# Designing a minibinder for a plant pentacotripeptide-repeat region

The surface covered by this binder lay at the N-terminal end of its target, where a short loop led into a pair of helices. It was a largely greasy patch, with acidic and polar side chains around the rim. The target was the pentacotripeptide-repeat region of a PRORP domain-containing protein from fabids.

Target sequence: MPDTELYNLMITLHCYASNTDVAQRFLDEMVYNGAFPDSLTYNLMFQFLIKSRKLKDASVLFNEMMKNEFIPNQANCSAAVRVYINSEDPYMAIKIWKCMIENYKTDLEETGNLLVAGLWDLRMDPEAVKYAEAPSL

Starting design, a 91-residue minibinder: EEEDDDDKEFGKFIRQILEKLWSKYRDDLDPDDLELLRRYKRRFGGKHGDDDDDDGDDDDWDELFEDSDEYVPAFTLLYRLFRRLLRRRRR

The binder's first and fourth helices lay across the patch, from Met1 and Pro2 of the target at one end to Tyr16 and Ala17 at the other. In each round, a script made substitutions in the incumbent, the best design so far. Nothing was tested at the bench, so all structures and effects on binding are a model's predictions.

## Round 1: F82E and R88Q

F82E with R88Q was predicted to be severely damaging. The binder's Phe82 had nestled among the target's Pro2, Leu6, Tyr7, Met10 and Phe26, whereas Arg88 had no lasting partner. The variant could not be placed reliably, probably because a charged glutamate is costly to bury in so greasy a pocket.

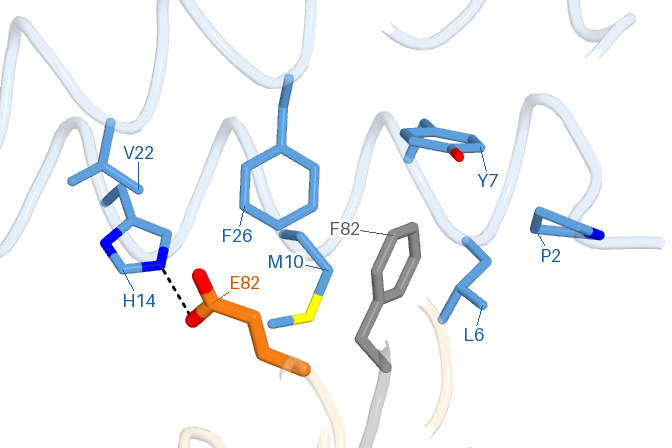
F82E beside target Pro2, Leu6, Tyr7, Met10 and Phe26, with the old side chain gray, the new one orange and the target's residues blue. Throughout, dashed lines are the polar contacts of just the one model drawn; the text counts only contacts that most of the models share.

## Round 2: D6Q, F10H and F82D

Predicted binding was far weaker with D6Q, F10H and F82D, and the pose became uncertain. In the binder, Asp6 had only grazed target Tyr16, while Phe10 had rested on target Leu13 and Ala17. Another acid in the Phe82 pocket was the likeliest culprit, though the other substitutions may have contributed.

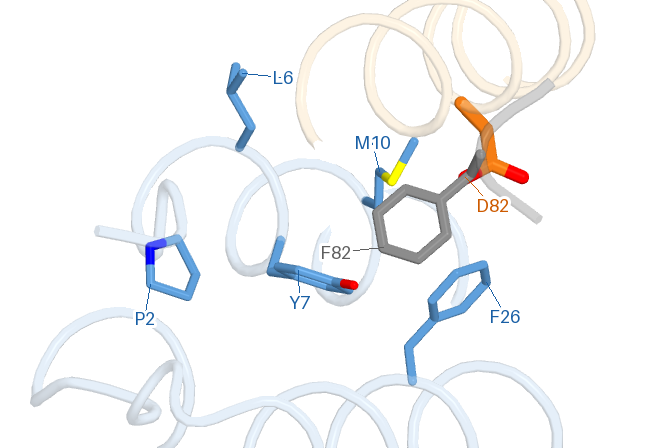
F82D among target Pro2, Leu6, Tyr7, Met10 and Phe26.

## Round 3: Y25R and L86V

The pairing of Y25R and L86V was predicted to be highly deleterious, and no dependable pose emerged. Binder Tyr25 had lain against the target's Met1, Pro2 and Leu6 while hydrogen bonding to the backbone of Met1 and Asp3. Binder Leu86 had touched target Pro2 and Asn33. A flexible arginine and a shorter valine may both have gripped the target's opening loop less well.

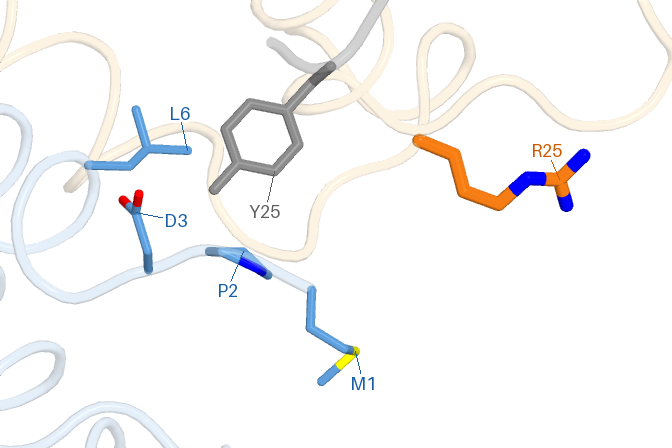
Y25R, overlaid on the earlier design's pose, near target Met1, Pro2, Asp3 and Leu6.

## Round 4: Y25V, F82V and L86H

Together, Y25V, F82V and L86H were predicted to be very harmful. All of the original side chains had met the target's Pro2, and without them the binder's position was unresolved. Valine is hydrophobic, but it has neither the reach of an aromatic ring nor tyrosine's hydroxyl, so greasiness alone may have been insufficient.

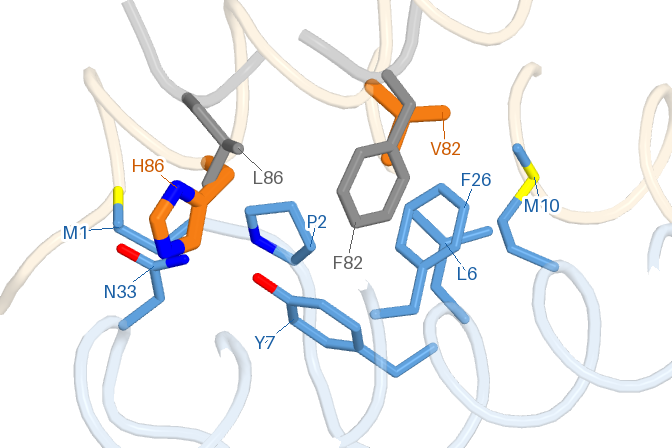
F82V and L86H, superimposed on the earlier pose, with target Pro2, Leu6, Met10, Phe26 and Asn33.

## Round 5: I17V, Y25K and F75Y

I17V, Y25K and F75Y made predicted binding much weaker. The binder's Ile17 had covered target Leu9, Met10 and Leu13, and its Phe75 had met target Leu13, His14 and Ala17. With no trustworthy structure for the variant, the loss of the Tyr25 ring seemed a better suspect than a trimmed methyl group or an added hydroxyl.

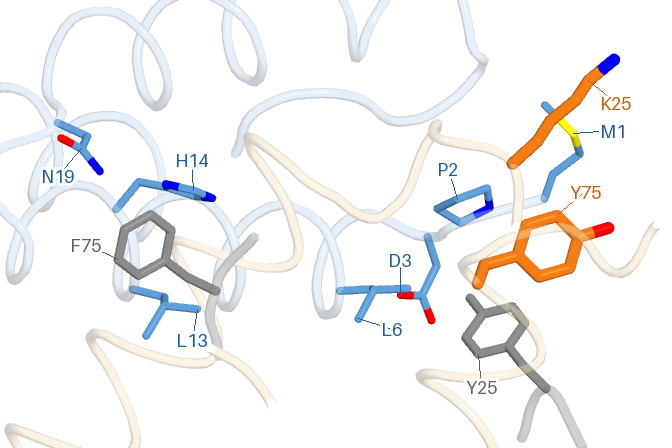
F75Y and Y25K, laid over the earlier pose, near target Pro2, Asp3, Leu6, Leu13 and His14.

## Round 6: F10M, K20M and Y25K

The combination of F10M, K20M and Y25K was predicted to be harmful. Binder Lys20 had formed salt bridges with the target's Asp3 and Glu5, which methionine cannot do. The new arrangement was too uncertain to read, but every variant lacking Tyr25 had so far lost its pose, suggesting a common cause.

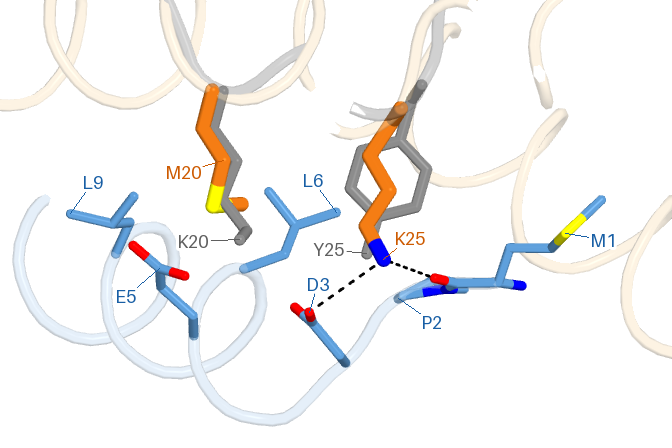
K20M and Y25K alongside target Met1, Pro2, Asp3, Glu5, Leu6 and Leu9.

## Round 7: E9Q and R88L

E9Q and R88L were predicted to be neutral, so the starting design remained the incumbent. Binder Glu9 had leaned on target Tyr16, which glutamine only brushed, and the binder's Phe13 picked up target Leu13. Neither arginine nor leucine at position 88 engaged the target. That indifference strengthened the case against F82E in round 1.

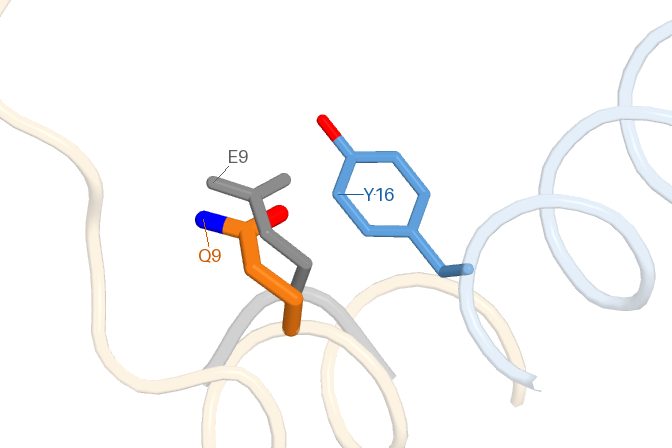
E9Q next to target Tyr16.

## Round 8: E9L and L21W

With E9L and L21W, predicted binding was much weaker, and the binder had no well-defined placement. Its Glu9 had sat against target Tyr16, and its Leu21 had just reached target Leu6. A bulky tryptophan may have crowded that junction or the binder's own core, although E9L could not be cleared.

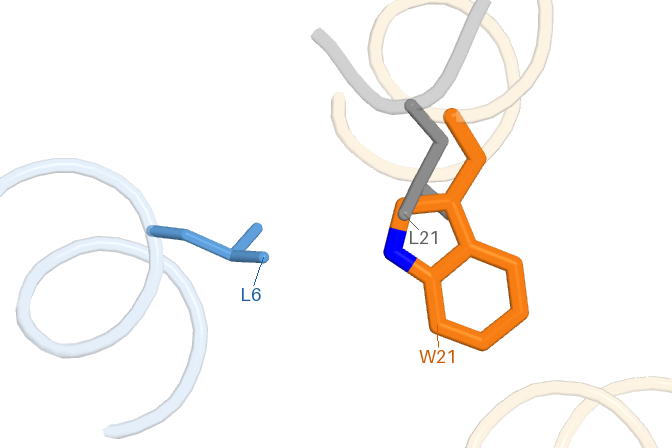
L21W, overlaid on the earlier pose, beside target Leu6.

## Round 9: F10Y and L21K

F10Y plus L21K was predicted to be strongly deleterious. The original binder residues had faced nonpolar parts of the target: Leu13 and Ala17 for Phe10, and Leu6 for Leu21. No credible pose showed what replaced those contacts. A charge at position 21 could have been poorly accommodated, as could a longer aromatic side chain at position 10.

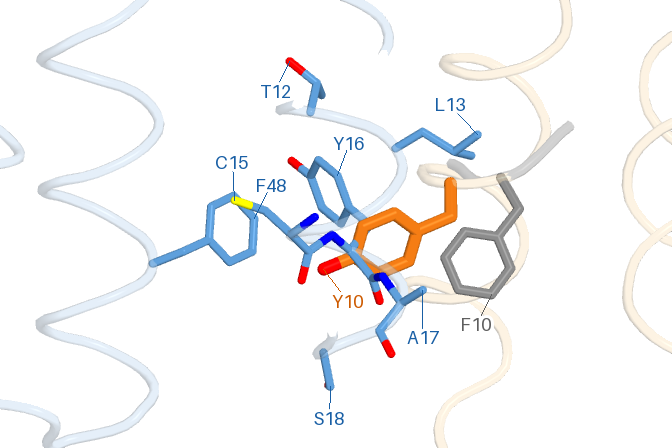
F10Y, superimposed on the earlier pose, near target Leu13, Tyr16 and Ala17.

## Round 10: F10I, K20A and L85A

F10I, K20A and L85A were predicted to be tolerated, without displacing the incumbent. Isoleucine kept the target's Leu13 and Ala17 and added Tyr16, while binder Phe13 gained target Leu9 and Leu13. Meanwhile, the binder lost its Lys20 salt bridges, Leu85's contact with target Pro2 and Tyr25's hydrogen bond to target Met1. Gains at one end of the patch may have offset losses at the other.

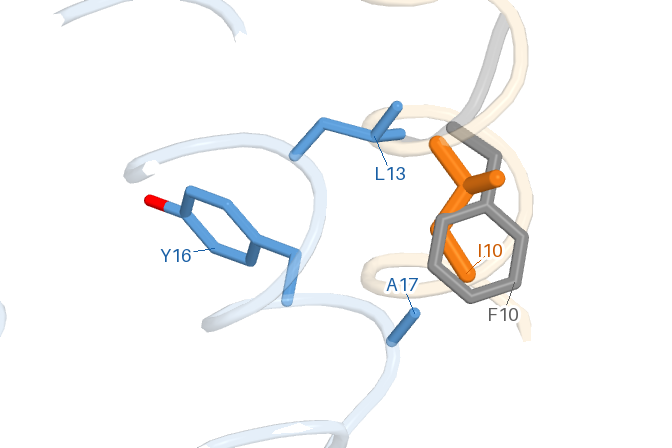
F10I with target Leu13, Tyr16 and Ala17.

## Round 11: K20A, L37A and D54S

Predicted binding was weaker with K20A, L37A and D54S. Binder Ala20 gave up lysine's salt bridges and only skimmed target Leu9, though binder Lys24 found target Glu5. Tyr25 again lost its hydrogen bond to the target's Met1. Positions 37 and 54 had no steady hold on the target before or after. Since K20A had been tolerated in other company, it may have lacked compensation here, or L37A may have loosened the binder's fold.

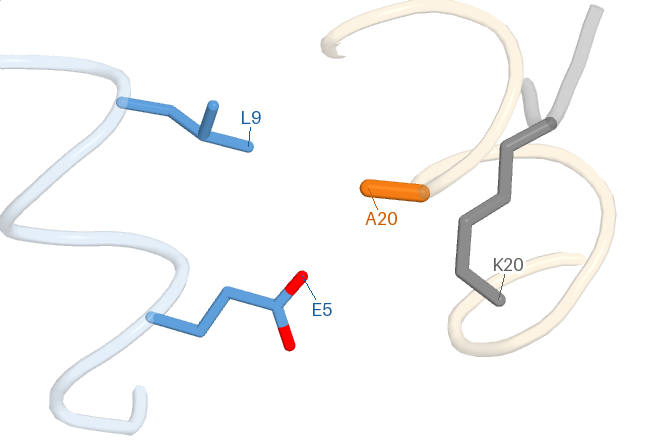
K20A near target Glu5 and Leu9, with the old binder laid onto the new pose.

## Round 12: E9A, L85F and L86H

The trio of E9A, L85F and L86H was predicted to be damaging. On the binder, Ala9 made a backbone hydrogen bond to target Tyr16, Phe85 added target Met1 to Pro2, and His86 traded target Pro2 and Asn33 for a hydrogen bond to Glu29.

Further in, binder Ile14, Ile17 and Phe75 lost target Leu13, Met10 and Ala17, respectively. Although binder Leu78 and Tyr79 gained partners, the new contacts apparently did not repay the disturbed central packing.

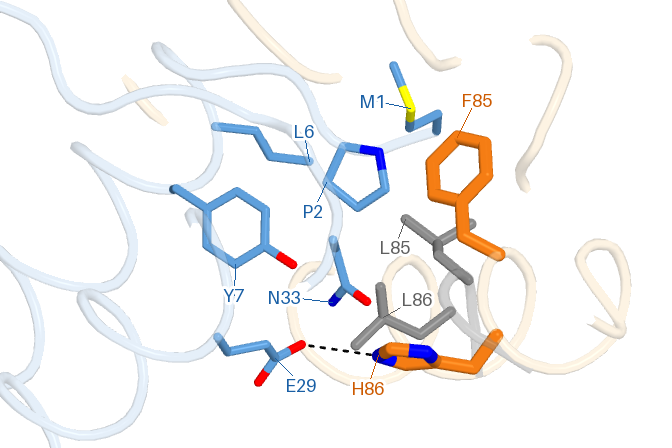
L86H and L85F near target Met1, Pro2, Glu29 and Asn33.

## Round 13: L78S and Y79F

L78S and Y79F were predicted to be deleterious, and the pose was left in doubt. Binder Leu78 had touched target Met10, with binder Tyr79 against target Phe26. Phenylalanine preserves the ring, so the small, polar serine looked the more disruptive change on this greasy face.

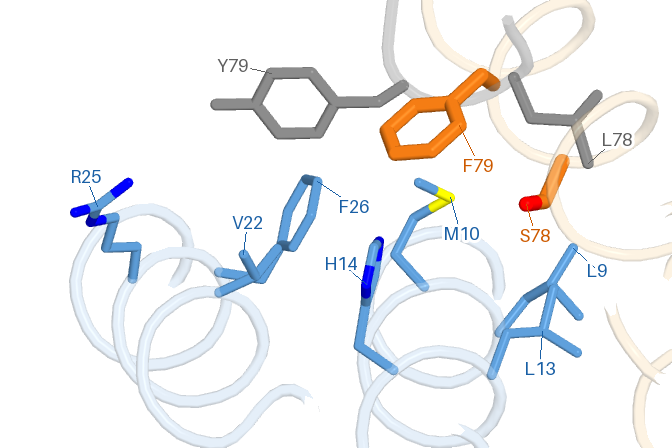
Y79F and L78S facing target Met10, Leu13, His14, Val22 and Phe26.

## Round 14: F10Q, D52E and R89S

F10Q, D52E and R89S were predicted to be highly advantageous, and all were carried into a new incumbent. The binder's Gln10 retained target Leu13 and Ala17 and added Tyr16, and its Phe13 spread onto target Leu9 and Leu13. Binder Ser89 touched target Met1, which arginine had not held, while position 52 stayed out of the interface.

Glutamine can lay its methylene groups on a surface and leave its amide in water, which may suit this edge. Yet isoleucine had produced the same contacts in round 10 with no net gain, so credit could not go to F10Q alone.

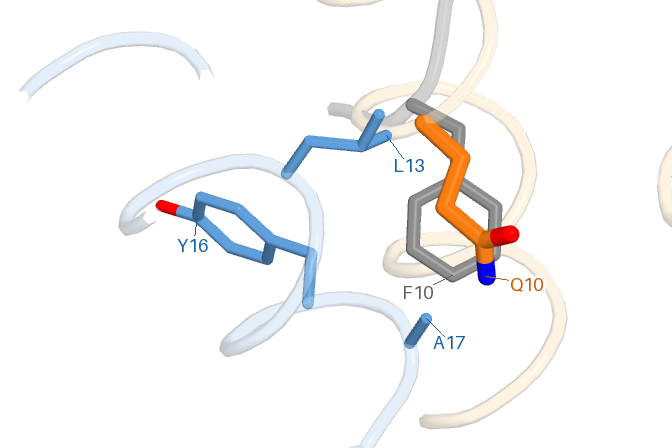
F10Q against target Leu13, Tyr16 and Ala17.

## Round 15: K20L and F75A

Predicted binding was stronger with K20L and F75A, and this variant became the incumbent. Binder Leu20 gave up the salt bridges but lay against the target's Glu5, Leu6 and Leu9. Binder Ala75 let go of target Ala17, kept Leu13 and made a backbone hydrogen bond to His14.

Nearby, the binder's Leu21, Leu78 and Tyr79 settled onto target Leu6, Leu13 and Val22, respectively. Removing a bulky ring may have let the fourth helix sit closer, while leucine supplied greasy surface that alanine at position 20 had lacked.

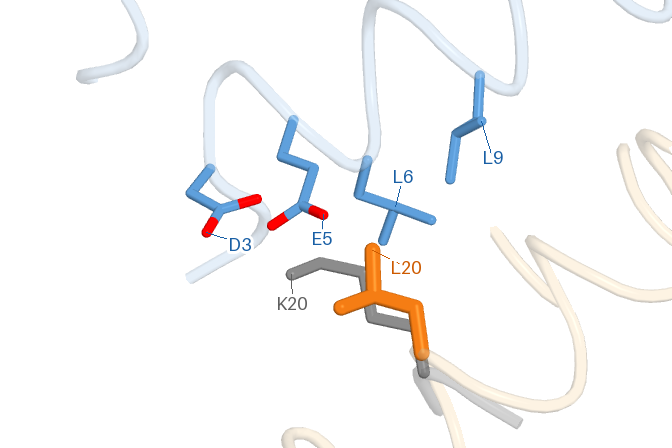
K20L beside target Asp3, Glu5, Leu6 and Leu9.

## Round 16: Y25L, Y79T and L86V

Y25L, Y79T and L86V were predicted to be severely harmful. Binder Tyr25 had been hydrogen bonding to target Asp3 and covering Pro2 and Leu6, and leucine kept none of this. Binder Thr79 found a hydrogen bond to target His14 and retained Phe26 but lost Val22, while Val86 no longer reached target Asn33. At the far end, binder Gln10 and Ile14 came off target Leu13, suggesting that the smaller side chains had unsettled the whole fit.

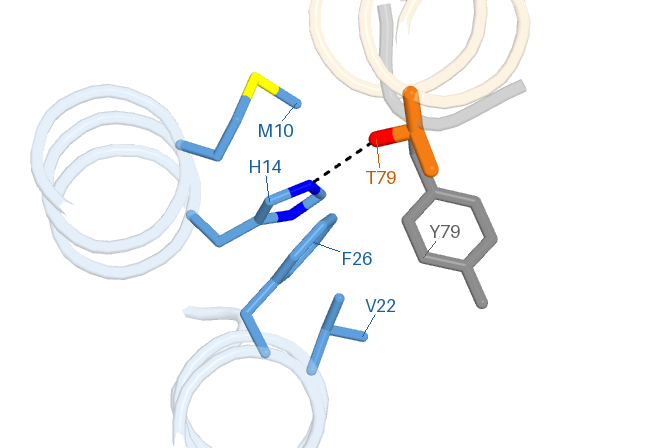
Y79T among target Met10, His14, Val22 and Phe26.

## Round 17: E9H and E63A

E9H and E63A were predicted to be harmless but brought no advantage, and neither was kept. Histidine rested on target Tyr16 as the binder's glutamate had, and position 63 on the third helix remained uninvolved. As in round 7, position 9 seemed not to need a negative charge.

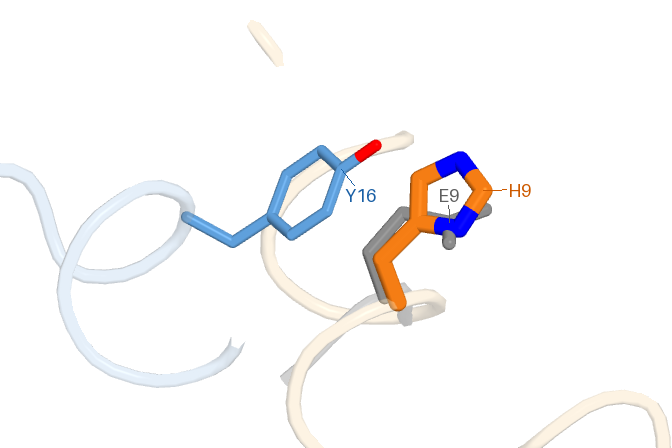
E9H alongside target Tyr16.

## Round 18: R15H, R42E and R43L

Introducing R15H, R42E and R43L made predicted binding weaker. None of these binder positions had a steady partner on the target, before or after, although binder Leu78 slipped off target Leu13. The contacts offered little explanation, but removing so much positive charge may have affected the binder's fold or its attraction to the acidic rim.

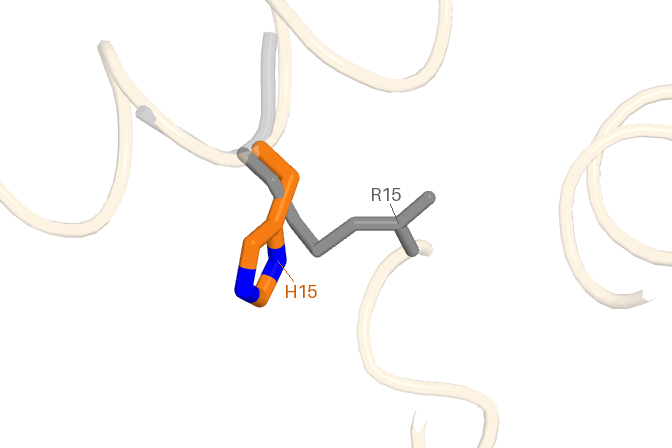
R15H, with no target residue close enough to be drawn.

## Round 19: E9H and L78A

E9H combined with L78A was predicted to be very damaging. Binder His9 still met target Tyr16, but Ala78 lost leucine's hold on target Leu13. The binder's Phe13, Leu21 and Ala75 also lost target Leu9, Leu6 and Leu13, respectively, though its Leu86 gained target Glu29. Because E9H had been tolerated in round 17, L78A was the probable cause, consistent with round 13 in suggesting a need for a sizeable hydrophobic side chain there.

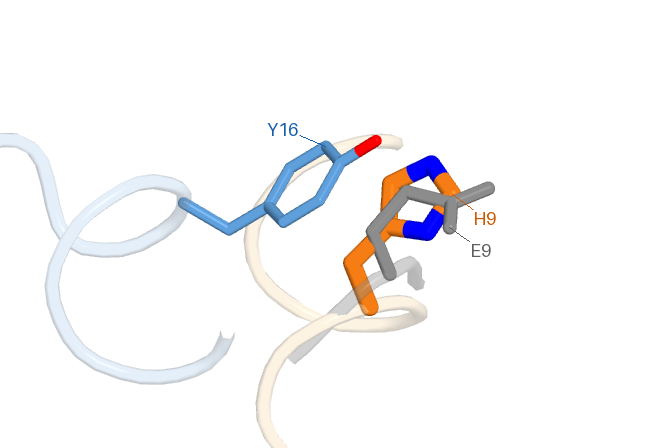
E9H near target Tyr16.

## The resulting design

The best design came from round 15 and carried F10Q, K20L, D52E, F75A and R89S. Its predicted binding was far stronger than the starting design's, and its interface was modelled with confidence.

Final sequence: EEEDDDDKEQGKFIRQILELLWSKYRDDLDPDDLELLRRYKRRFGGKHGDDEDDDGDDDDWDELFEDSDEYVPAATLLYRLFRRLLRRSRR

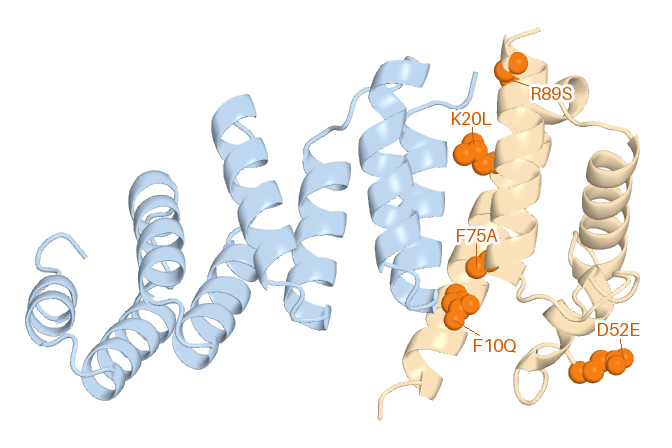
The whole final complex, with the target pale blue, the binder pale orange and side chains that differ from the start as orange spheres.

## What this target wants from a binder

The predictions favored continuous hydrophobic cover over the target's Leu6, Leu9, Met10 and Leu13, supplied by binder Phe13, Ile14, Ile17, Leu20, Leu21 and Leu78. They also favored aromatic anchors on the binder: Phe82 in the pocket between target Pro2 and Phe26, Tyr79 against target Val22 and Phe26, and Tyr25 hydrogen bonded to target Asp3. Binder Leu86 helped cover target Pro2.

Toward the edges, the preferred binder had glutamine at position 10, alanine at 75 and serine at 89, though each arrived alongside other substitutions. Its Lys24 and Arg83 formed salt bridges with target Asp3 and Glu29, and position 9 accepted several polar side chains.

With the same caution about combined changes, the predictions argued against replacing the binder's Tyr25 or Phe82, shrinking Leu78 or Leu86, putting bulk or charge at position 21, and removing Arg15, Arg42 and Arg43 together. They did not favor new hydrogen bonds at the rim when the central packing suffered.